Researcher: Which surface does this minibinder cover on its target, a DUF2796 domain-containing protein from Rhodanobacteraceae?

Target: MAVRWWVLLGSVLATGAAGAEVRHLGAHVHGRATVDISIENNMVAAGLDLAGHDAVGFEHPPGSPPERAALARVKAVLQSGRWLEAPRAADCHVAEAHVDAHGFDAKDTSGAHAELHADYRLLCAHPDELDAFDVRLVETFPSLQTVVVNVLSANGSHQQVLDPGVVRVDVQP

Starting binder: MSERVRRFVESFFEFFGFEEAWPRFRGLGPEEARRFLRELARKNPELYEDRRARRFFRILESQLEREERRR

Here is the predicted structure of the unmutated complex.
């Protein structure tokens, strides 16, 4: 009985411990924004990850009125979701938007990094028209050097790195 | 589970690098599939600790839960 128990635990742990590094998980990188787009039928789930440096030019709690105003403005811009545009023919609307600012809290004494994260849920009346998105992040945050877009749908997955001046992301490459 | 949900789940496996688990997963009913995904995430904590992965994983769980209730 004890021998069978150890064999089962060993098999489970070996299977779990044999887990390769999960693909497409990235670290915080200055000058890089990551956009994740997931399409399931009429629902689009989107996410944005930004370093505080790229969003507002600092990565600490705002210590002045201009810094507080800059953070508030960025939060409002992100809350609107206007940087992400689905095809007009798909007739989408933002059903939910959540903006989170980490490392900007006066109580956060770690001070090493600050980030903004945004999560969106779009509902689309004509999901068969979801063939592309316009991602206008460099227009919004000019210090970005790279925008990486990950797209998942029932037709597969791919990653697209947007060249300078390119905003269009195809759902199918 | 429906073919549309099945294809979406396959895309998730492809995206995160779990292609080897797909043959076992695709034969499961929705309840068993949901349990399988929770165990996969437990063994690969990056799926819950990384905000991006968590976003996709929660959507996937929601779809499978919906499929389970339709049985």
């Amino acid at each position: 009985m004890a021998v069978r128990w150890w064999v089962l635990l060993g098999s489970v742990l070996a299977t779990g411990a044999a887990g390769a590094e999960v693909r497409h998980l990235g670290a915080h990188v200055h000058g890089r924004a990551t956009v994740d787009i997931s399409i399931e039928n009429n629902m689009v789930a989107a996410g944005l990850d930004l370093a505080g440096h790229d969003a507002v030019g600092f990565e600490h709690p705002p210590g002045s009125p201009p810094e507080r105003a800059a953070l508030a403005r960025v939060k409002a811009v992100l809350q609107s979701g206007r940087w992400l545009e689905a095809p007009r023919a798909a007739d989408c609307h933002v059903a939910e938007a959540h903006v989170d600012a980490h490392g900007f809290d006066a109580k956060d004494t770690s001070g090493a990094h600050a980030e903004l994260h945004a999560d969106y849920r779009l509902l689309c009346a004509h999901p068969d028209e979801l063939d592309a998105f316009d991602v206008r992040l460099v227009e919004t945050f000019p210090s970005l050097q790279t925008v990486v877009v990950n797209v998942l749908s029932a037709n597969g997955s791919h990653q697209q790195v947007l060249d300078p001046g390119v905003v269009r992301v195809d759902v199918q490459p | 589970m429906s073919e549309r949900v099945r294809r979406f789940v396959e895309s998730f496996f492809e995206f995160f690098g779990f292609e080897e688990a797909w043959p076992r997963f695709r034969g499961l009913g929705p309840e068993e599939a949901r349990r399988f995904l929770r165990e996969l995430a437990r063994k690969n904590p990056e799926l819950y600790e990384d905000r991006r992965a968590r976003r996709f994983f929660r959507i996937l769980e929601s779809q499978l839960e919906r499929e389970e209730r339709r049985r």

Modeller: Mostly a face of beta strands. Binder helix 5 meets an acidic patch formed by target Asp36, Asp49 and Asp119, while helix 1 follows target Asn150 through Ser157. Every structure here, and every gain, loss or unchanged result, is computed rather than measured.

Researcher: What do F18L, E19D and R55M do?

Modeller: Predicted affinity is lower. In the incumbent, binder Arg55 forms salt bridges with target Asp36 and Asp119, while helix 2's Glu19 pairs with target Arg23 and Phe18 grazes target Val22. The variant cannot be placed reliably. Methionine's lack of charge is a plausible cause, though no mutation is isolated.

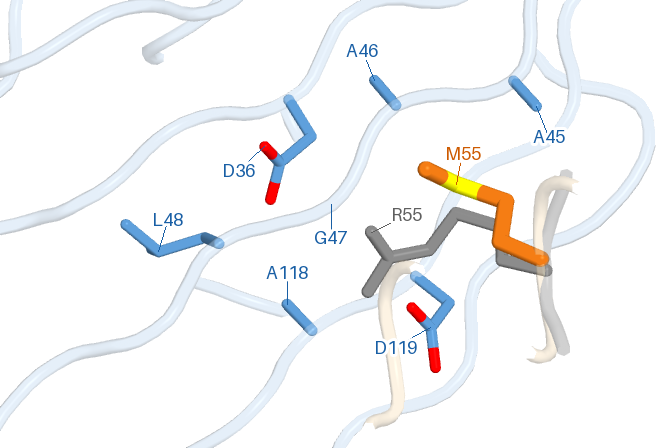
R55M is shown near target Asp36 and Asp119, with the old side chain gray, the new one orange and target residues blue. Only one of the repeated predictions is pictured each time, with dashes for its possible hydrogen bonds; the description keeps to bonds found in a majority of the models.

Researcher: And E46Y with R55L?

Modeller: The pair is predicted to be harmful, leaving the binder's position uncertain. Its Glu46, in helix 4, only brushes target Leu25, so suspicion falls on Leu55, which cannot replace arginine's salt bridges.

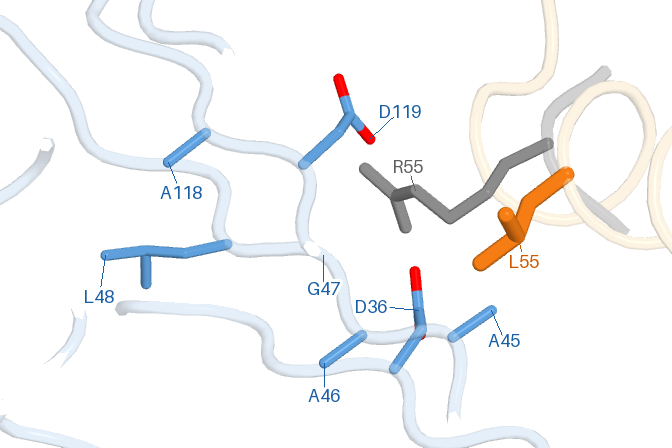
R55L is overlaid on the incumbent's pose beside target Asp36 and Asp119.

Researcher: What about E14W and R51E?

Modeller: The modelled interface deteriorates, and no dependable arrangement emerges. Binder Glu14 hydrogen-bonds to target Arg23 through its backbone, whereas Arg51 pairs with target Asp49 and Asp119 and bonds to His117. Those aspartates probably repel a glutamate.

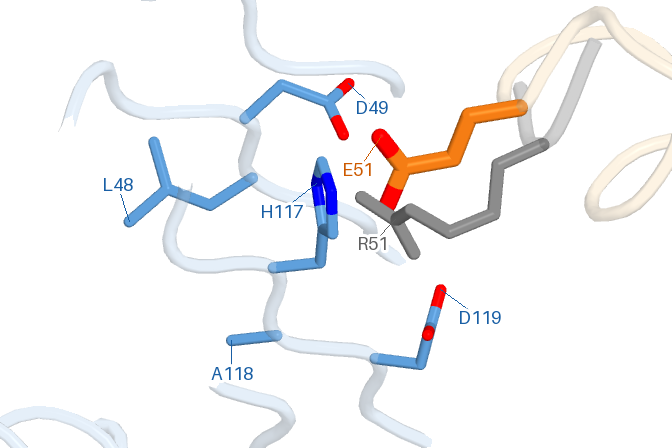
R51E is overlaid on the incumbent's pose near target Asp49, His117 and Asp119.

Researcher: How do V5R, F8H and E19W fare?

Modeller: Predicted affinity is lower, with placement unresolved. Binder Val5 has no lasting contact, but Phe8 rests against target Ser153 and Glu19 pairs with target Arg23. A more polar ring, the lost charge or disturbed folding could each contribute.

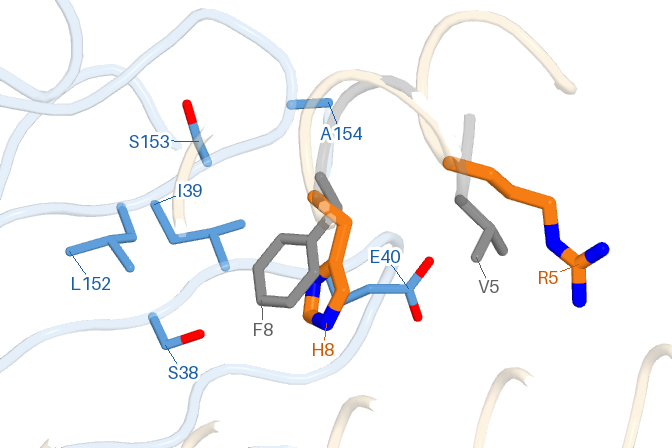
F8H and V5R are overlaid on the incumbent's pose near target Leu152 and Ser153.

Researcher: What happens with F18W, E19N and D50N?

Modeller: They are predicted to be harmless, but bring no gain, so the incumbent stays. The binder loses its light touch on target Val22, its salt bridge to Arg23 and its loop's contact with Leu25. These interactions appear dispensable here.

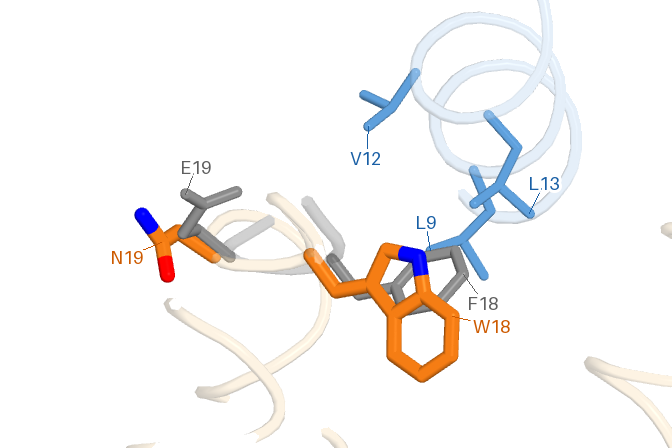
F18W and E19N appear near target Leu9, Val12 and Leu13, with the old binder overlaid on the new pose.

Researcher: And V5N with F15Q?

Modeller: The modelled interface deteriorates. Binder Phe15, in helix 1, lies against target His24, Asn150 and Ser157, whereas the variant finds no clear seat. Glutamine probably cannot replace that broad aromatic surface, although Asn5 might also weaken the helix.

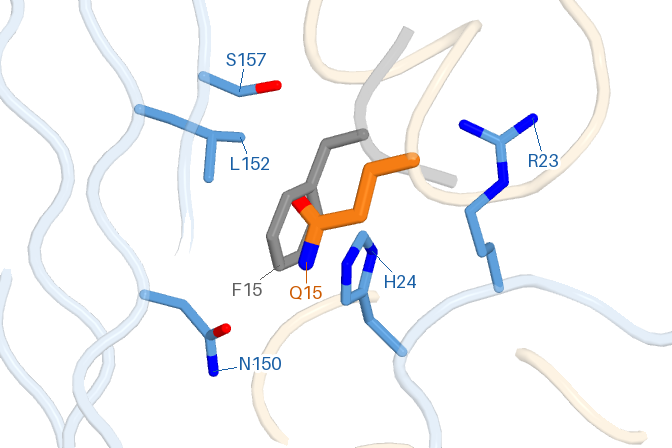
F15Q is overlaid on the incumbent's pose among target His24, Asn150 and Ser157.

Researcher: What of E19L and F56R?

Modeller: Together they are predicted to be harmful, and docking becomes uncertain. Losing binder Glu19's salt bridge is tolerated in another variant, which points toward Phe56. Its ring covers target Asp36, Ser38 and Leu152, where flat, nonpolar packing may matter more than charge.

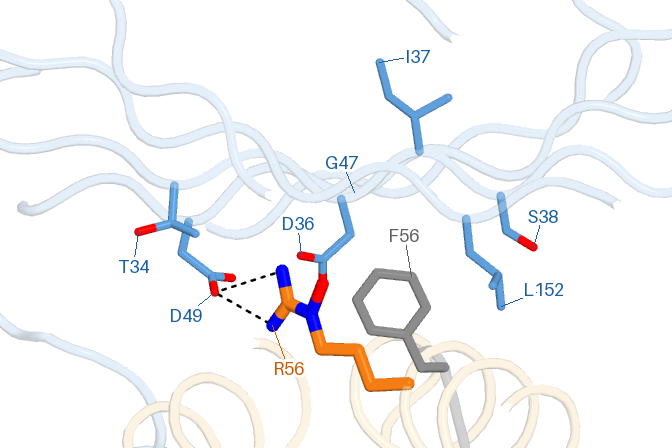
F56R is shown beside target Asp36, Ser38 and Leu152.

Researcher: How about S11N, R52V and F57G?

Modeller: Predicted affinity is much higher, and this variant becomes the incumbent. Binder Asn11 hydrogen-bonds to the target backbone at Ser153 and Ala154, where serine reaches Ser153 and Gly156, and adds a backbone bond to Ser157. Binder Val52 gives up arginine's salt bridge to target Asp36 and bond to His24, fitting against Asp36 and Asn150 instead. Position 57 has no stable target contact either way.

The binder shifts: Phe12 gains target Leu152, and Phe15 exchanges target His24 for His158, while Glu14 releases target Arg23. Compact valine may let it settle better on the strands, but the credit belongs to the whole set.

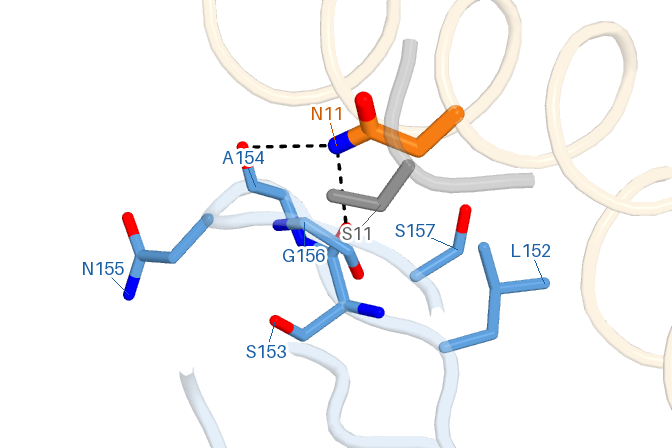
S11N is shown alongside target Ser153, Ala154, Gly156 and Ser157.

Researcher: From there, what do R51S, R55V and E61N do?

Modeller: The modelled interface deteriorates sharply, with no trustworthy placement. In the incumbent, binder Arg51 holds target Asp49 and His117, Arg55 bridges the acidic patch, and Glu61 has no steady partner. Serine and valine presumably lack the necessary reach and charge.

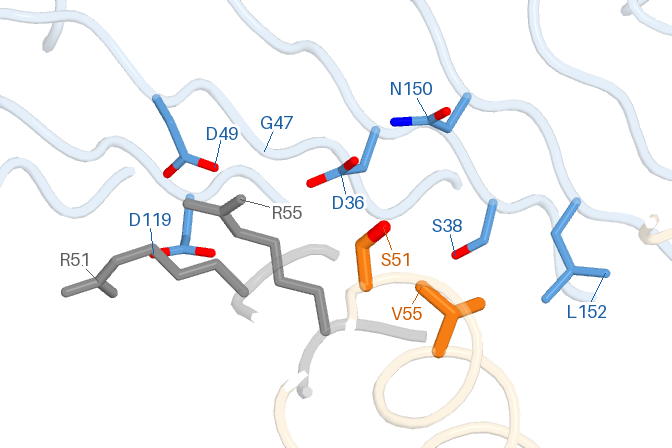
R55V and R51S are overlaid on the incumbent's pose near target Asp36, Asp49 and Asp119.

Researcher: And E14N, Y48F and Q63E?

Modeller: Predicted affinity is far lower, and the new contacts cannot be assigned. Binder Glu14 only skims target Ser157, and Tyr48 makes no lasting contact. Gln63, however, lies against target Glu40, so glutamate there could bring like charges together.

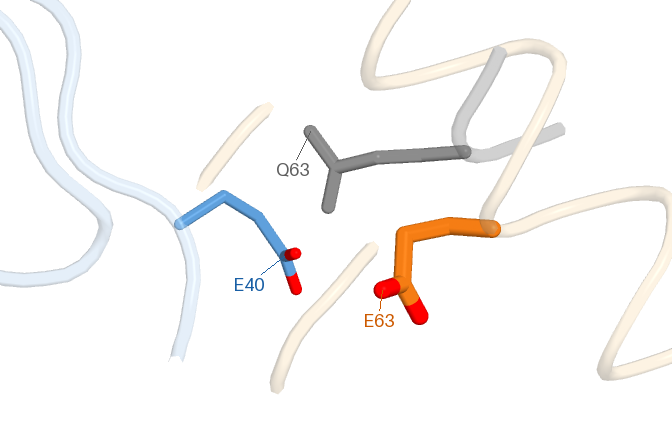
Q63E is shown beside target Glu40.

Researcher: What about K43W, R51H and Q63N?

Modeller: This combination is predicted to be very harmful, leaving no convincing arrangement. Binder Lys43 has no regular target partner. Histidine, shorter and mostly neutral, may fail to replace Arg51 against target Asp49 and His117, and Asn63 may fall short of target Glu40.

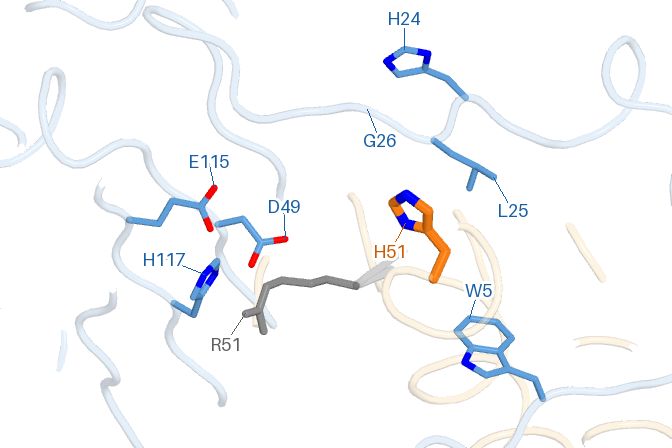
R51H is overlaid on the incumbent's pose near target Asp49 and His117.

Researcher: How do L37R, R55M and E61D compare?

Modeller: Predicted affinity is much lower, with the binder's location unclear. Neither its Leu37 nor its Glu61 steadily engages the target. Losing Arg55's salt bridges is again a likely cause, though charge at position 37 could disrupt the fold.

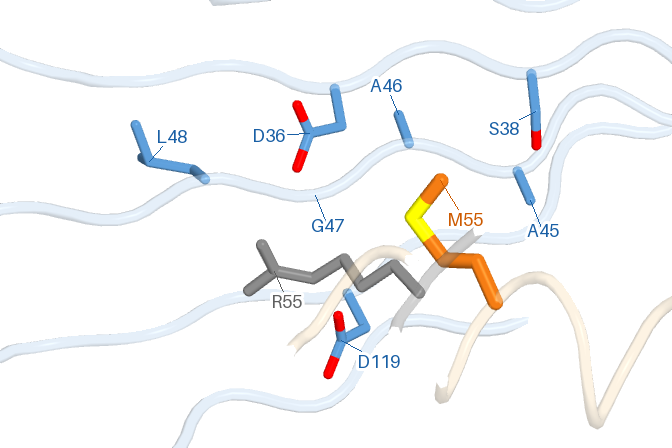
R55M is shown near target Asp36, Gly47 and Asp119.

Researcher: What comes of E49R and D50Q?

Modeller: They are predicted to be helpful, and both carry forward. Binder position 49 has no persistent contact before or after, and loop residue 50 goes from brushing target His24, Leu25 and Gly26 to brushing only His24. The binder moves, bringing Phe18 against target Trp5. Reduced negative charge may suit this acidic surface.

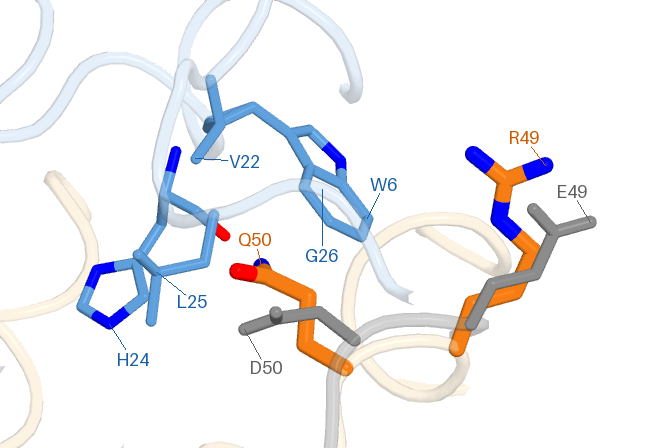
D50Q and E49R are shown with target His24, Leu25 and Gly26.

Researcher: And A41I with Y48F?

Modeller: The modelled interface improves, giving a new incumbent. These positions, in binder helices 3 and 4, have no sustained target contact in either form. As the binder shifts, Arg4 loses a hydrogen bond to target Asn41, and Phe18 leaves target Trp5. The contacts don't explain the gain; better internal packing is one possibility.

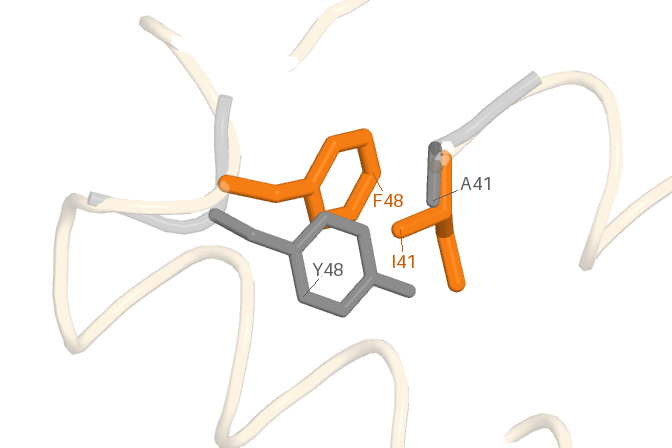
Y48F and A41I are shown with no target residue close enough to draw.

Researcher: What do I59V and Q63M do?

Modeller: Predicted affinity is about the same, so neither is kept. Binder Ile59 sits against target Ala45, while the smaller valine only grazes Ser38, Glu40 and Ala45. Met63 preserves the contact with target Glu40, suggesting that a long, neutral side chain suffices.

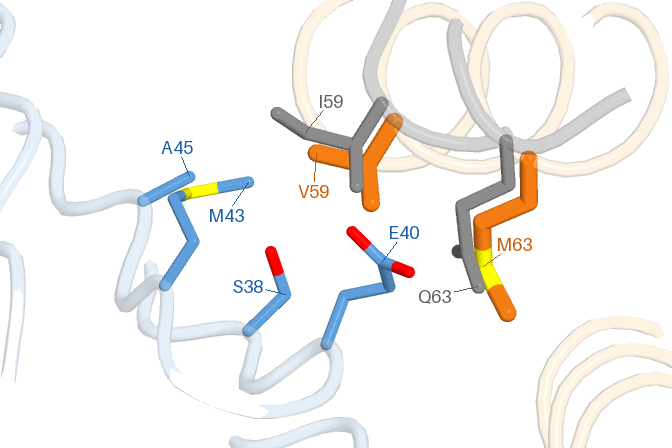
I59V and Q63M are shown near target Ser38, Glu40 and Ala45.

Researcher: And R58A with Q63M?

Modeller: The pair is predicted to be harmless, and the incumbent stands. Binder Met63 again meets target Glu40. Alanine removes Arg58's glancing contact with target Asp119, which apparently contributes little.

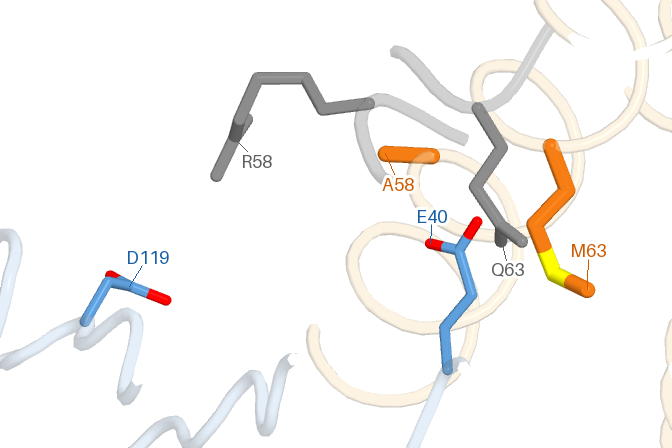
Q63M and R58A are shown with target Glu40 and Asp119.

Researcher: Which design is best overall?

Modeller: The one carrying S11N, A41I, Y48F, E49R, D50Q, R52V and F57G. Its predicted affinity is far higher than the starting binder's, and its interface is confidently modelled.

Final binder: MSERVRRFVENFFEFFGFEEAWPRFRGLGPEEARRFLRELIRKNPELFRQRVARRFGRILESQLEREERRR

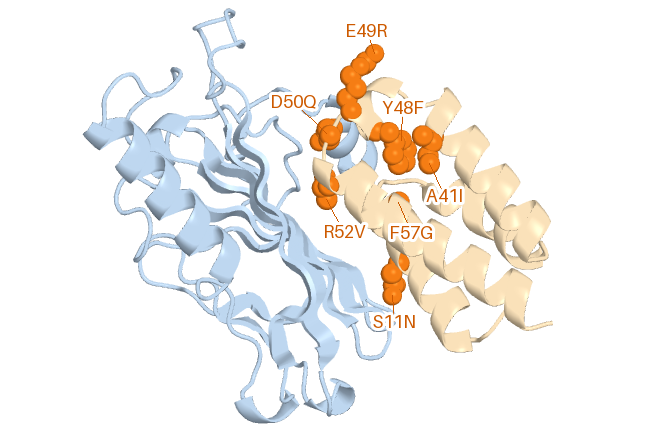
The final complex shows the target in pale blue and the binder in pale orange, with mutated side chains as orange spheres.

Researcher: So what does this target want from a binder?

Modeller: The predictions favor an interface carried by binder helices 1 and 5. Long, positive Arg51 and Arg55 meet the target's acidic patch. Aromatic Phe8, Phe12 and Phe56 gather around target Leu152, while Phe15 covers target Asn150 and His158. Hydrogen-bonding Asn11 and compact Val52 suit the binder's position on the strands, although their separate contributions are unknown. Binder position 59 accepts isoleucine or valine, and 63 accepts glutamine or methionine.

They argue against acidic residues at binder positions 51 and 63, against removing Arg51 or Arg55, and against polar replacements for Phe8, Phe15 or Phe56, with each warning inferred from combined mutations.